# Mutations in a nanobody designed against YciH

The target is the bacterial stress response translation initiation inhibitor YciH.

Target sequence: MASRTVYSTAHGRICPRCGWPDANCQCSSNRPANEPLPSRIVAKLRMEKKGRGGKMVTVIDGLPRNDEFLKELAHELKRSCGTGGTVIGGGIELRGDLRDRLREVLAQKGFTVKG

Starting nanobody, numbered sequentially rather than by an antibody scheme: QVQLVESGGGLVQPGGSLRLSCAASGSISVLSIMGWYRQAPGKQRELVAHISFLKKPYYADSVKGRFTISRDNAKNTVYLQMNSLKPEDTAVYYCNEMRSRNGDYYGDRDDYEHSWGQGTQVTVSS

Predicted complex (target, then binder):
């Protein structure tokens, strides 16, 4: 059973695209380029071999196409997993086979994890 | 099963500084808003500052320019740097995690679930 707030949130809602409170939202001064962040995010994990050396990378797909979110999440995951990686076309690529670790880390962050 | 643990409270003279920390553990939503509320004796608990996962802050008018909220998402930790403290800032400061059940920050539904720390006392007195 969900609890209801009993405290004032008089300064309004948080914009799901830019993360600013509505009163300070900058999306109206710029066309929305980023996908809004949904309440639930499904992270889809898969493995790829990359380059001529066949290095294993773990790819996280299904993420919102929101550049600021992807950059922040990638930074956080690289620190948490102790590896290199980058944002790719609406997803995140991390060096190594990290599926087991990512299931744990992403679940702790509130993602639904498939793969 | 979010647990929020505050630290950094204490007694300080007017004009002094304190830095509050809040470490979150357990299941934390990336879409949650973390922040600080405070409650003085006989008063309602009031918002001090909050910050989104994208590190966009909001401050109550009474603390703007004096307090700075920040967030380390890798450590799941939120900080409140409190400068130029006044006796009026005396209160129990509570770490808060707020999540929208529906993720609709623009809609007519603004029911939020709140999770609270145990609080840390800040006393500004000579």
């Amino acid at each position: 059973m969900a609890s209801r707030t009993v405290y004032s949130t008089a300064h309004g809602r948080i914009c799901p695209r830019c993360g600013w409170p509505d009163a300070n939202c900058q999306c109206s001064s710029n066309r929305p380029a980023n996908e809004p962040l949904p309440s639930r995010i499904v992270a889809k994990l898969r493995m790829e071999k990359k380059g001529r050396g066949g290095k294993m990378v773990t790819v996280i797909d299904g993420l919102p196409r929101n550049d600021e979110f992807l950059k922040e999440l990638a930074h956080e995951l690289k620190r948490s997993c102790g590896t290199g990686g980058t944002v790719i076309g609406g997803g995140i690529e991390l060096r190594g086979d990290l599926r087991d670790r990512l299931r744990e880390v992403l679940a702790q962050k509130g993602f639904t994890v498939k793969g | 099963q979010v647990q929020l643990v505050e630290s950094g409270g204490g007694l300080v003279q007017p004009g002094g500084s304190l830095r509050l920390s809040c470490a979150a553990s357990g299941s934390i939503s990336v879409l949650s808003i973390m922040g600080w509320y405070r409650q003085a004796p006989g008063k309602q608990r009031e918002l001090v500052a909050h910050i989104s996962f994208l590190k966009k802050p909001y401050y109550a008018d009474s603390v703007k320019g004096r307090f700075t909220i920040s967030r380390d998402n890798a450590k799941n930790t939120v900080y409140l740097q409190m400068n130029s403290l006044k006796p009026e800032d005396t209160a129990v400061y509570y770490c808060n995690e707020m999540r929208s059940r529906n993720g609709d920050y623009y809609g007519d539904r603004d029911d939020y679930e709140h999770s609270w720390g145990q609080g840390t006392q800040v006393t500004v007195s000579s």

Every structure and outcome here reflects a computed picture of the interface, not an experimental measurement.

## 1. D111F + Y112F

The double mutation D111F + Y112F is predicted to weaken binding. In the binder's CDR3, Asp111 has no consistent target partner and Tyr112 only grazes target Arg13. The phenylalanines remove a charge and a hydroxyl, and the nanobody can no longer be placed reliably. Such sparse contacts do not explain the loss, and the starting design remains the baseline.

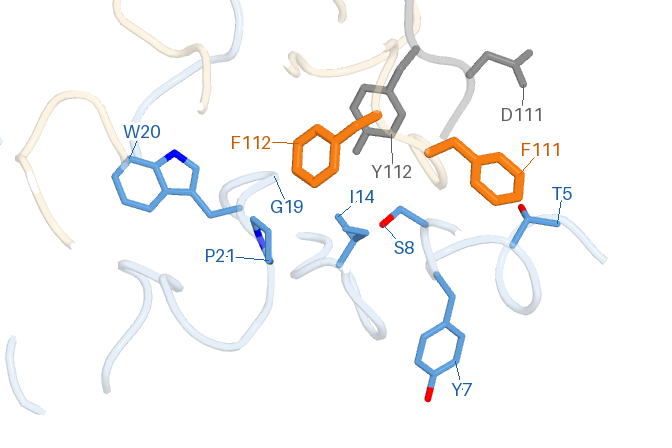
D111F + Y112F, with old side chains in gray, new ones in orange and target residues, including Tyr7, Ile14 and Trp20, in blue. These views use one predicted model apiece and draw its polar contacts as dashes; only those that persist from model to model count as bonds in the text.

## 2. G107R

Predicted affinity falls with G107R. Gly107, in CDR3, lightly brushes target Arg13, whereas the variant has no well-defined binding mode. An arginine here may repel Arg13, or the loop may need glycine's flexibility. The mutation is dropped.

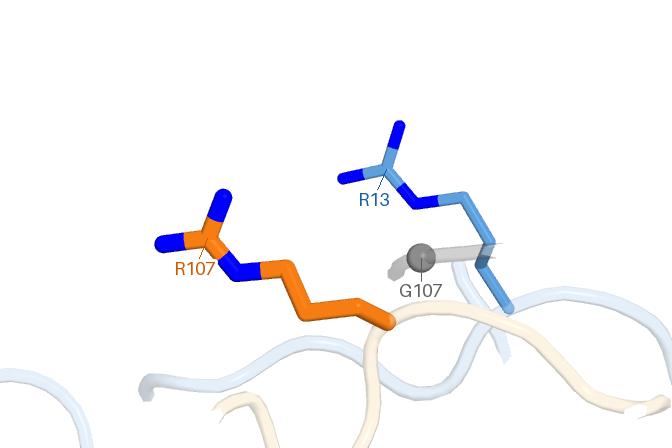
G107R shown with target Arg13.

## 3. I28T

I28T is predicted to be harmful. Ile28, in CDR1, forms a main-chain hydrogen bond with the backbone of target Gly110. Threonine could make the same bond, yet the complex becomes uncertain, so the isoleucine side chain may matter indirectly by supporting the loop's shape. The baseline is unchanged.

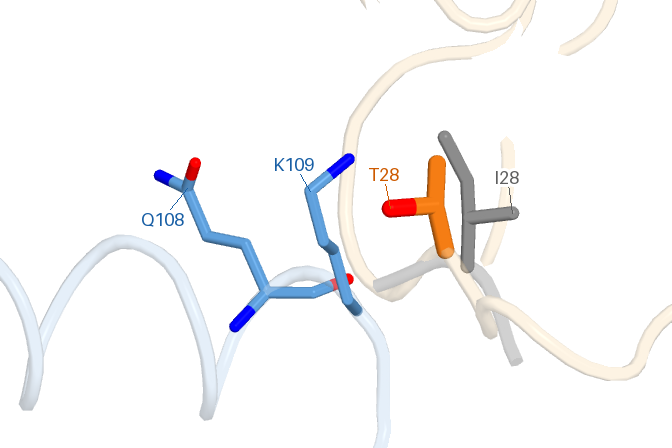
I28T laid onto the baseline pose, with target Gln108 and Lys109.

## 4. V30Y

The V30Y variant is expected to be a much stronger binder. Val30, in CDR1, rests against target Lys109 and Phe111 and shares a backbone hydrogen bond with Lys109. Tyr30 keeps that bond, lies against target Ile41, Phe69 and Phe111, and hydrogen-bonds to the target backbone at Pro38, Ser39 and Ile41. Tyrosine probably suits this site because its ring covers hydrophobic side chains while its hydroxyl reaches the polar main chain beside them.

The pose also shifts. Binder Ser27 meets target Gln108, and binder His114 meets target Tyr7. Binder Leu31 leaves target Leu37, and binder Lys75 approaches the similarly charged target Arg79. This variant becomes the baseline.

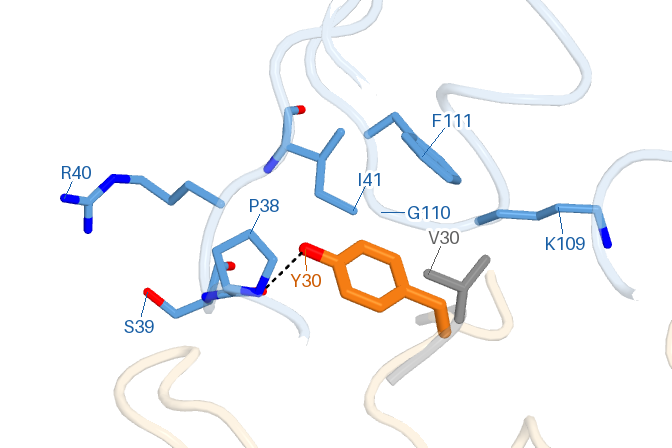
V30Y with target Pro38, Ser39, Ile41, Lys109 and Phe111.

## 5. P57E

P57E is predicted to weaken binding greatly. Pro57, in CDR2, sits against target Trp20, and with glutamate no dependable pose emerges. Proline offers the indole a nonpolar surface and restrains the binder's backbone, and a flexible, charged side chain probably does neither well. Pro57 stays.

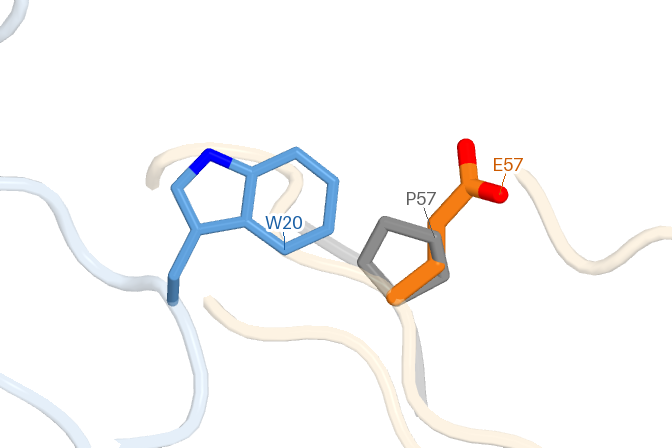
P57E laid onto the baseline pose, with target Trp20.

## 6. Y30I

With Y30I, predicted affinity falls sharply. Tyr30 links the hydrophobic patch at target Ile41, Phe69 and Phe111 to the neighboring target backbone, while the isoleucine variant has no settled placement. Like the original valine, isoleucine lacks the ring and the hydroxyl, which suggests that hydrophobicity alone cannot match tyrosine here. The baseline keeps Tyr30.

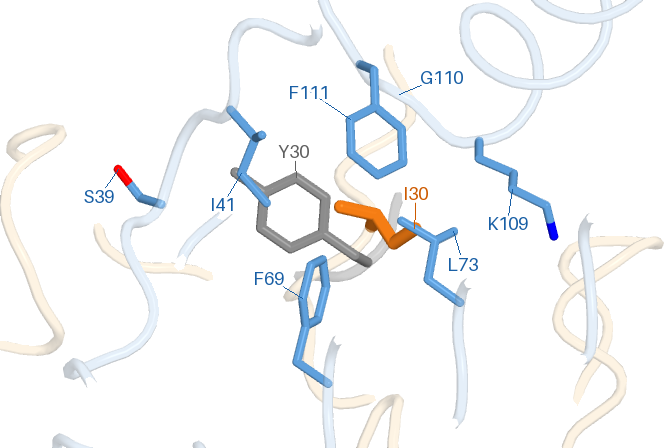
Y30I with target Ile41, Phe69, Lys109 and Phe111.

## 7. L31K

L31K is predicted to be very harmful. Both leucine and lysine at this CDR1 position contact target Ser39. Elsewhere, binder Trp116 gains contact with target Tyr7, but binder Tyr30 loses its hydrogen bond to the backbone of target Ile41. Lysine may disturb the seating of its neighbor, although these modest changes hardly account for so large an effect. The mutation is not kept.

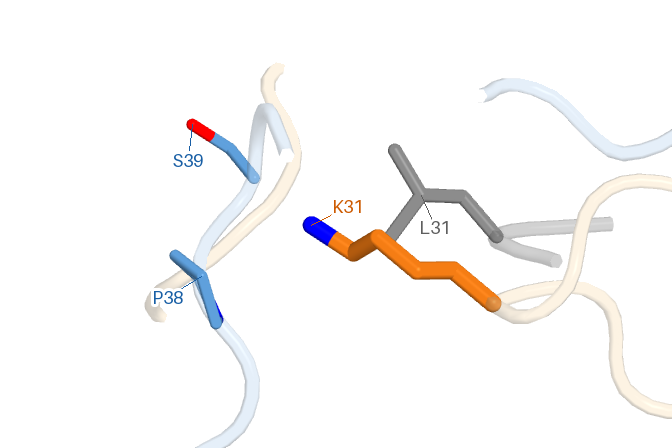
L31K beside target Pro38 and Ser39.

## 8. Y105W + D108W

The Y105W + D108W variant is expected to be a far weaker binder. In the baseline's CDR3, Tyr105 lies against target Pro16 and Leu37, and Asp108 forms a salt bridge with target Arg13. With both tryptophans, the arrangement of the complex is unresolved. Removal of the acidic partner for Arg13, added bulk or both could be responsible. Neither mutation is carried forward.

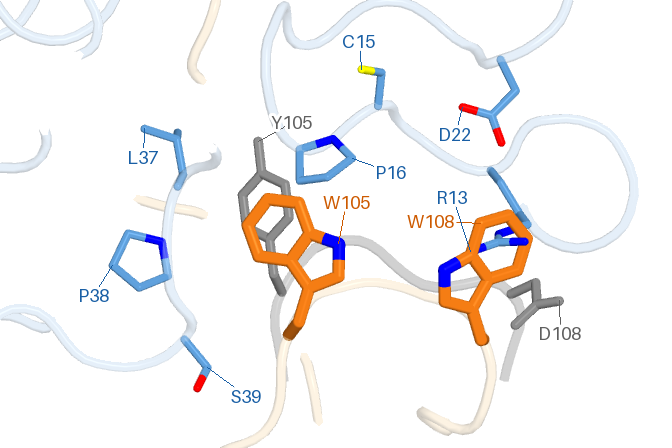
Y105W + D108W laid onto the baseline pose, with target Arg13, Pro16 and Leu37.

## 9. Y106F + G107A

Together, Y106F + G107A are predicted to weaken binding severely. In CDR3, Tyr106 contacts target Ile14 and Gly107 skims target Arg13, but the variant cannot be positioned with confidence. It loses a hydroxyl and some backbone freedom at once, and this step cannot separate their effects. The baseline stands.

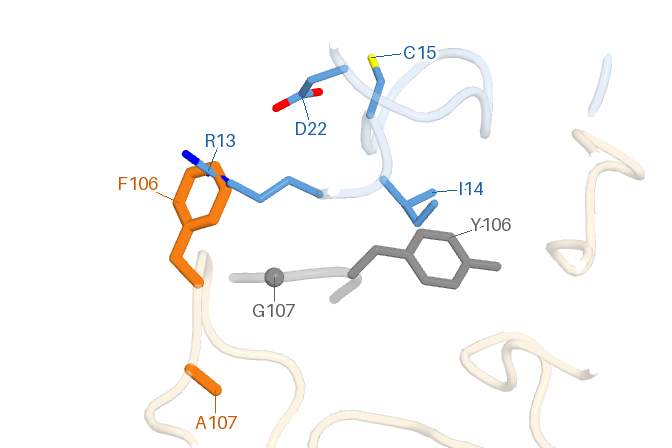
Y106F + G107A laid onto the baseline pose, with target Arg13, Ile14 and Asp22.

## 10. F53W

F53W is predicted to be harmless, with no clear gain. Phe53, in CDR2, leans against Phe69 and Glu72 on a target helix. Trp53 retains both contacts and also reaches target Leu73. The site appears to have room for a larger aromatic ring without rewarding the extra surface. The baseline retains Phe53.

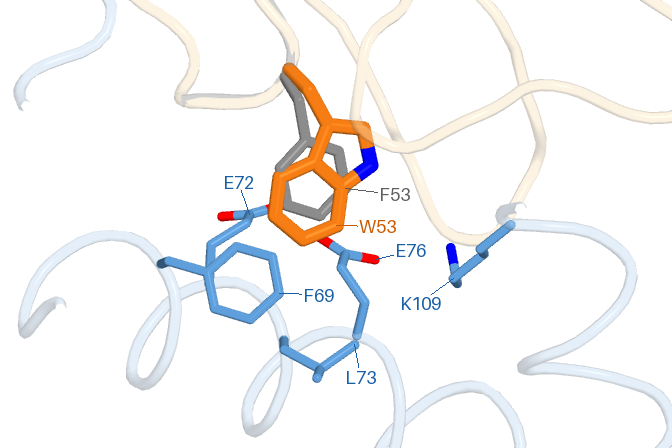
F53W with target Phe69, Glu72 and Leu73.

## 11. L31G

Predicted affinity falls steeply with L31G. Glycine removes the binder side chain that meets target Ser39, and no reliable complex is found. A more flexible CDR1 may hold the adjacent Tyr30 less firmly in place. The mutation is discarded.

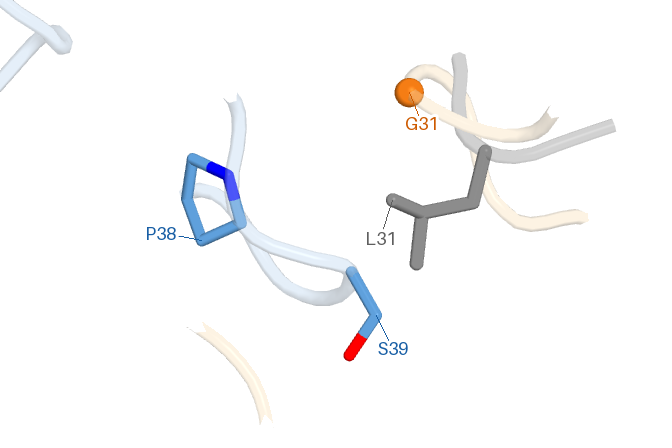
L31G beside target Pro38 and Ser39.

## 12. S27L + L31I

S27L + L31I is predicted to be strongly harmful. In the baseline, these CDR1 residues contact target Gln108 and Ser39, respectively, while the variant's binding mode is unclear. Leucine may be too bulky at position 27, or β-branched isoleucine may fit poorly at 31. The lysine and glycine results make position 31 a plausible cause, but neither mutation is isolated here. Both are dropped.

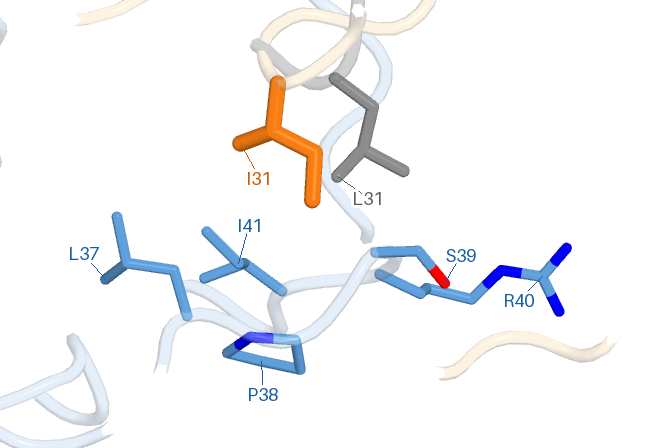
L31I with target Leu37, Pro38, Ser39 and Ile41.

## 13. G103H

G103H is expected to give a much weaker binder. Gly103, in CDR3, makes only glancing contact with target Ser39, and histidine leaves the nanobody without a convincing placement. The position may lack space for a side chain or require a backbone conformation that favors glycine. Gly103 is retained.

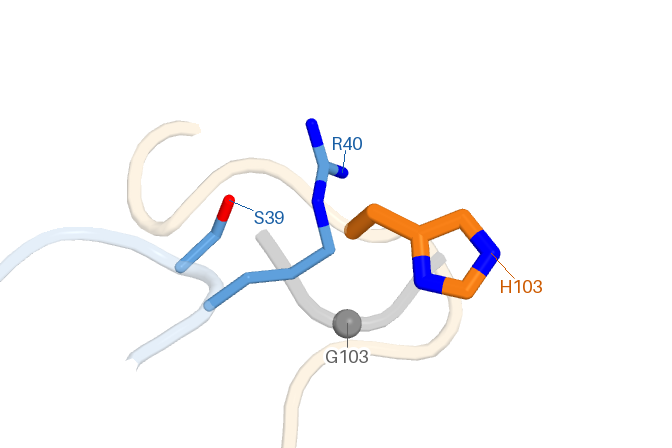
G103H laid onto the baseline pose, with target Ser39 and Arg40.

## 14. Y106F

For Y106F alone, predicted affinity falls a long way. Binder Tyr106 rests against target Ile14, but Phe106 finds no persistent partner. Binder Ser27 also parts from target Gln108, and binder Ser52 loses both its packing against target Gly19 and its hydrogen bond to that residue's backbone.

The hydroxyl therefore seems to help position CDR3, although it has no identified hydrogen bond to the target that would explain this. Its removal could be enough to account for step 9, leaving the effect of G107A unknown. The baseline keeps Tyr106.

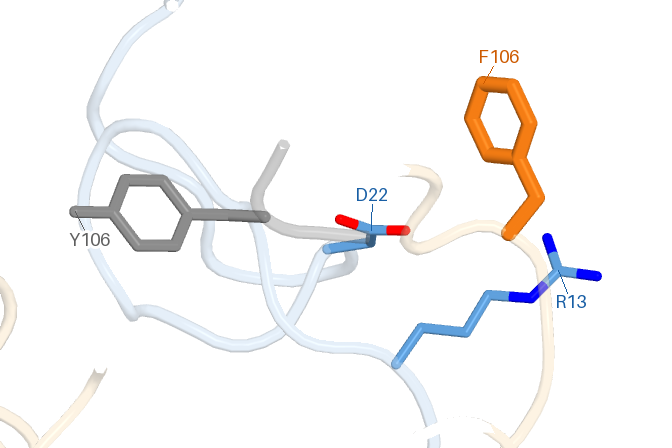
Y106F with the baseline binder laid onto the variant's pose, showing target Arg13 and Asp22.

## 15. S27G + F53Y

S27G + F53Y is predicted to strengthen binding. In CDR2, Tyr53 preserves phenylalanine's contacts with target Phe69 and Glu72 and adds a hydrogen bond to target Glu76. In CDR1, Gly27 retains only a trace of serine's contact with target Gln108. Elsewhere, binder Tyr30 gains contact with target Gly110, and framework Asn76 hydrogen-bonds to target Lys109.

A hydroxyl facing the acidic helix is a plausible benefit, given that tryptophan's extra bulk makes little difference. Glycine may also let CDR1 settle differently, so the gain cannot be assigned to either mutation alone. Both are carried forward.

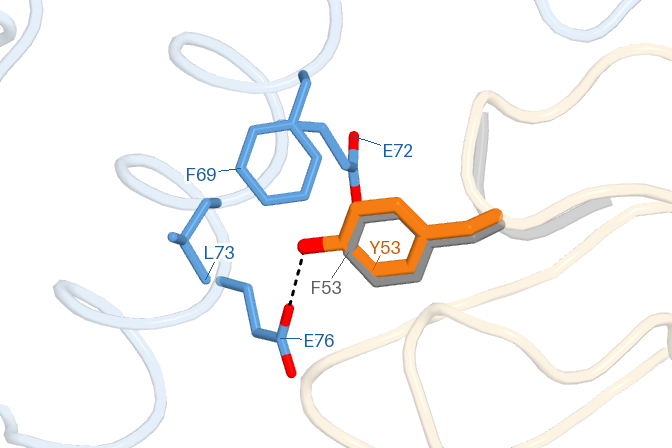
F53Y with target Phe69, Glu72 and Glu76.

## Final design and target preferences

The best design overall carries S27G + V30Y + F53Y. It is expected to be a much stronger binder than the starting nanobody, and its interface is predicted with moderate confidence.

Final sequence: QVQLVESGGGLVQPGGSLRLSCAASGGISYLSIMGWYRQAPGKQRELVAHISYLKKPYYADSVKGRFTISRDNAKNTVYLQMNSLKPEDTAVYYCNEMRSRNGDYYGDRDDYEHSWGQGTQVTVSS

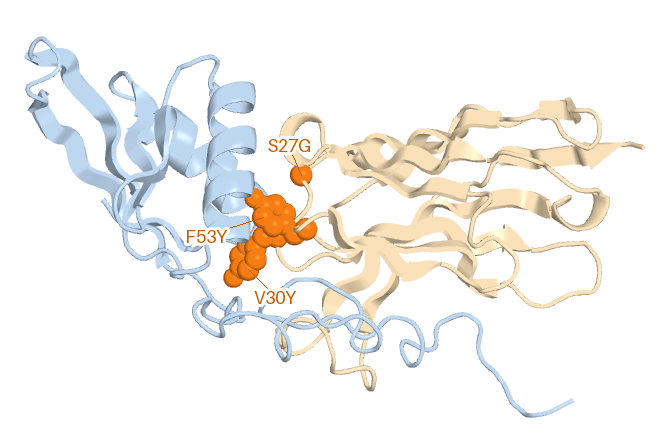
The whole final complex, with the target in pale blue, the binder in pale orange and side chains that differ from the start as orange spheres.

The predictions favor aromatic side chains with a polar tip at key binder positions. The clearest case is Tyr30, which in the final model lies against target Ile41, Phe69, Gly110 and Phe111 and hydrogen-bonds to the backbone of Pro38 and Ile41. Position 53 accepts each aromatic residue tried, with tyrosine favored in combination with Gly27. Position 106 prefers tyrosine to phenylalanine, and its final partners are target Ile14, Cys15, Pro16 and Leu37.

Around these residues, the predictions favor keeping binder Leu31 beside target Ser39 and binder Pro57 against target Trp20. Binder Leu54 adds hydrophobic contact with target Leu37 and Phe69. Binder Lys55, Lys56 and Asp72 form salt bridges with target Glu72, Glu68 and Arg79, respectively, although neither these residues nor Leu54 are tested by mutation.

The predictions disfavor threonine at binder position 28, valine or isoleucine at 30, lysine or glycine at 31, and glutamate at 57. In CDR3, they argue against large side chains in place of Gly103 or Gly107 and against the paired aromatic replacements at 105 and 108 or at 111 and 112. Even where this loop makes little contact with the target, the predictions favor its original residues over every alternative tried.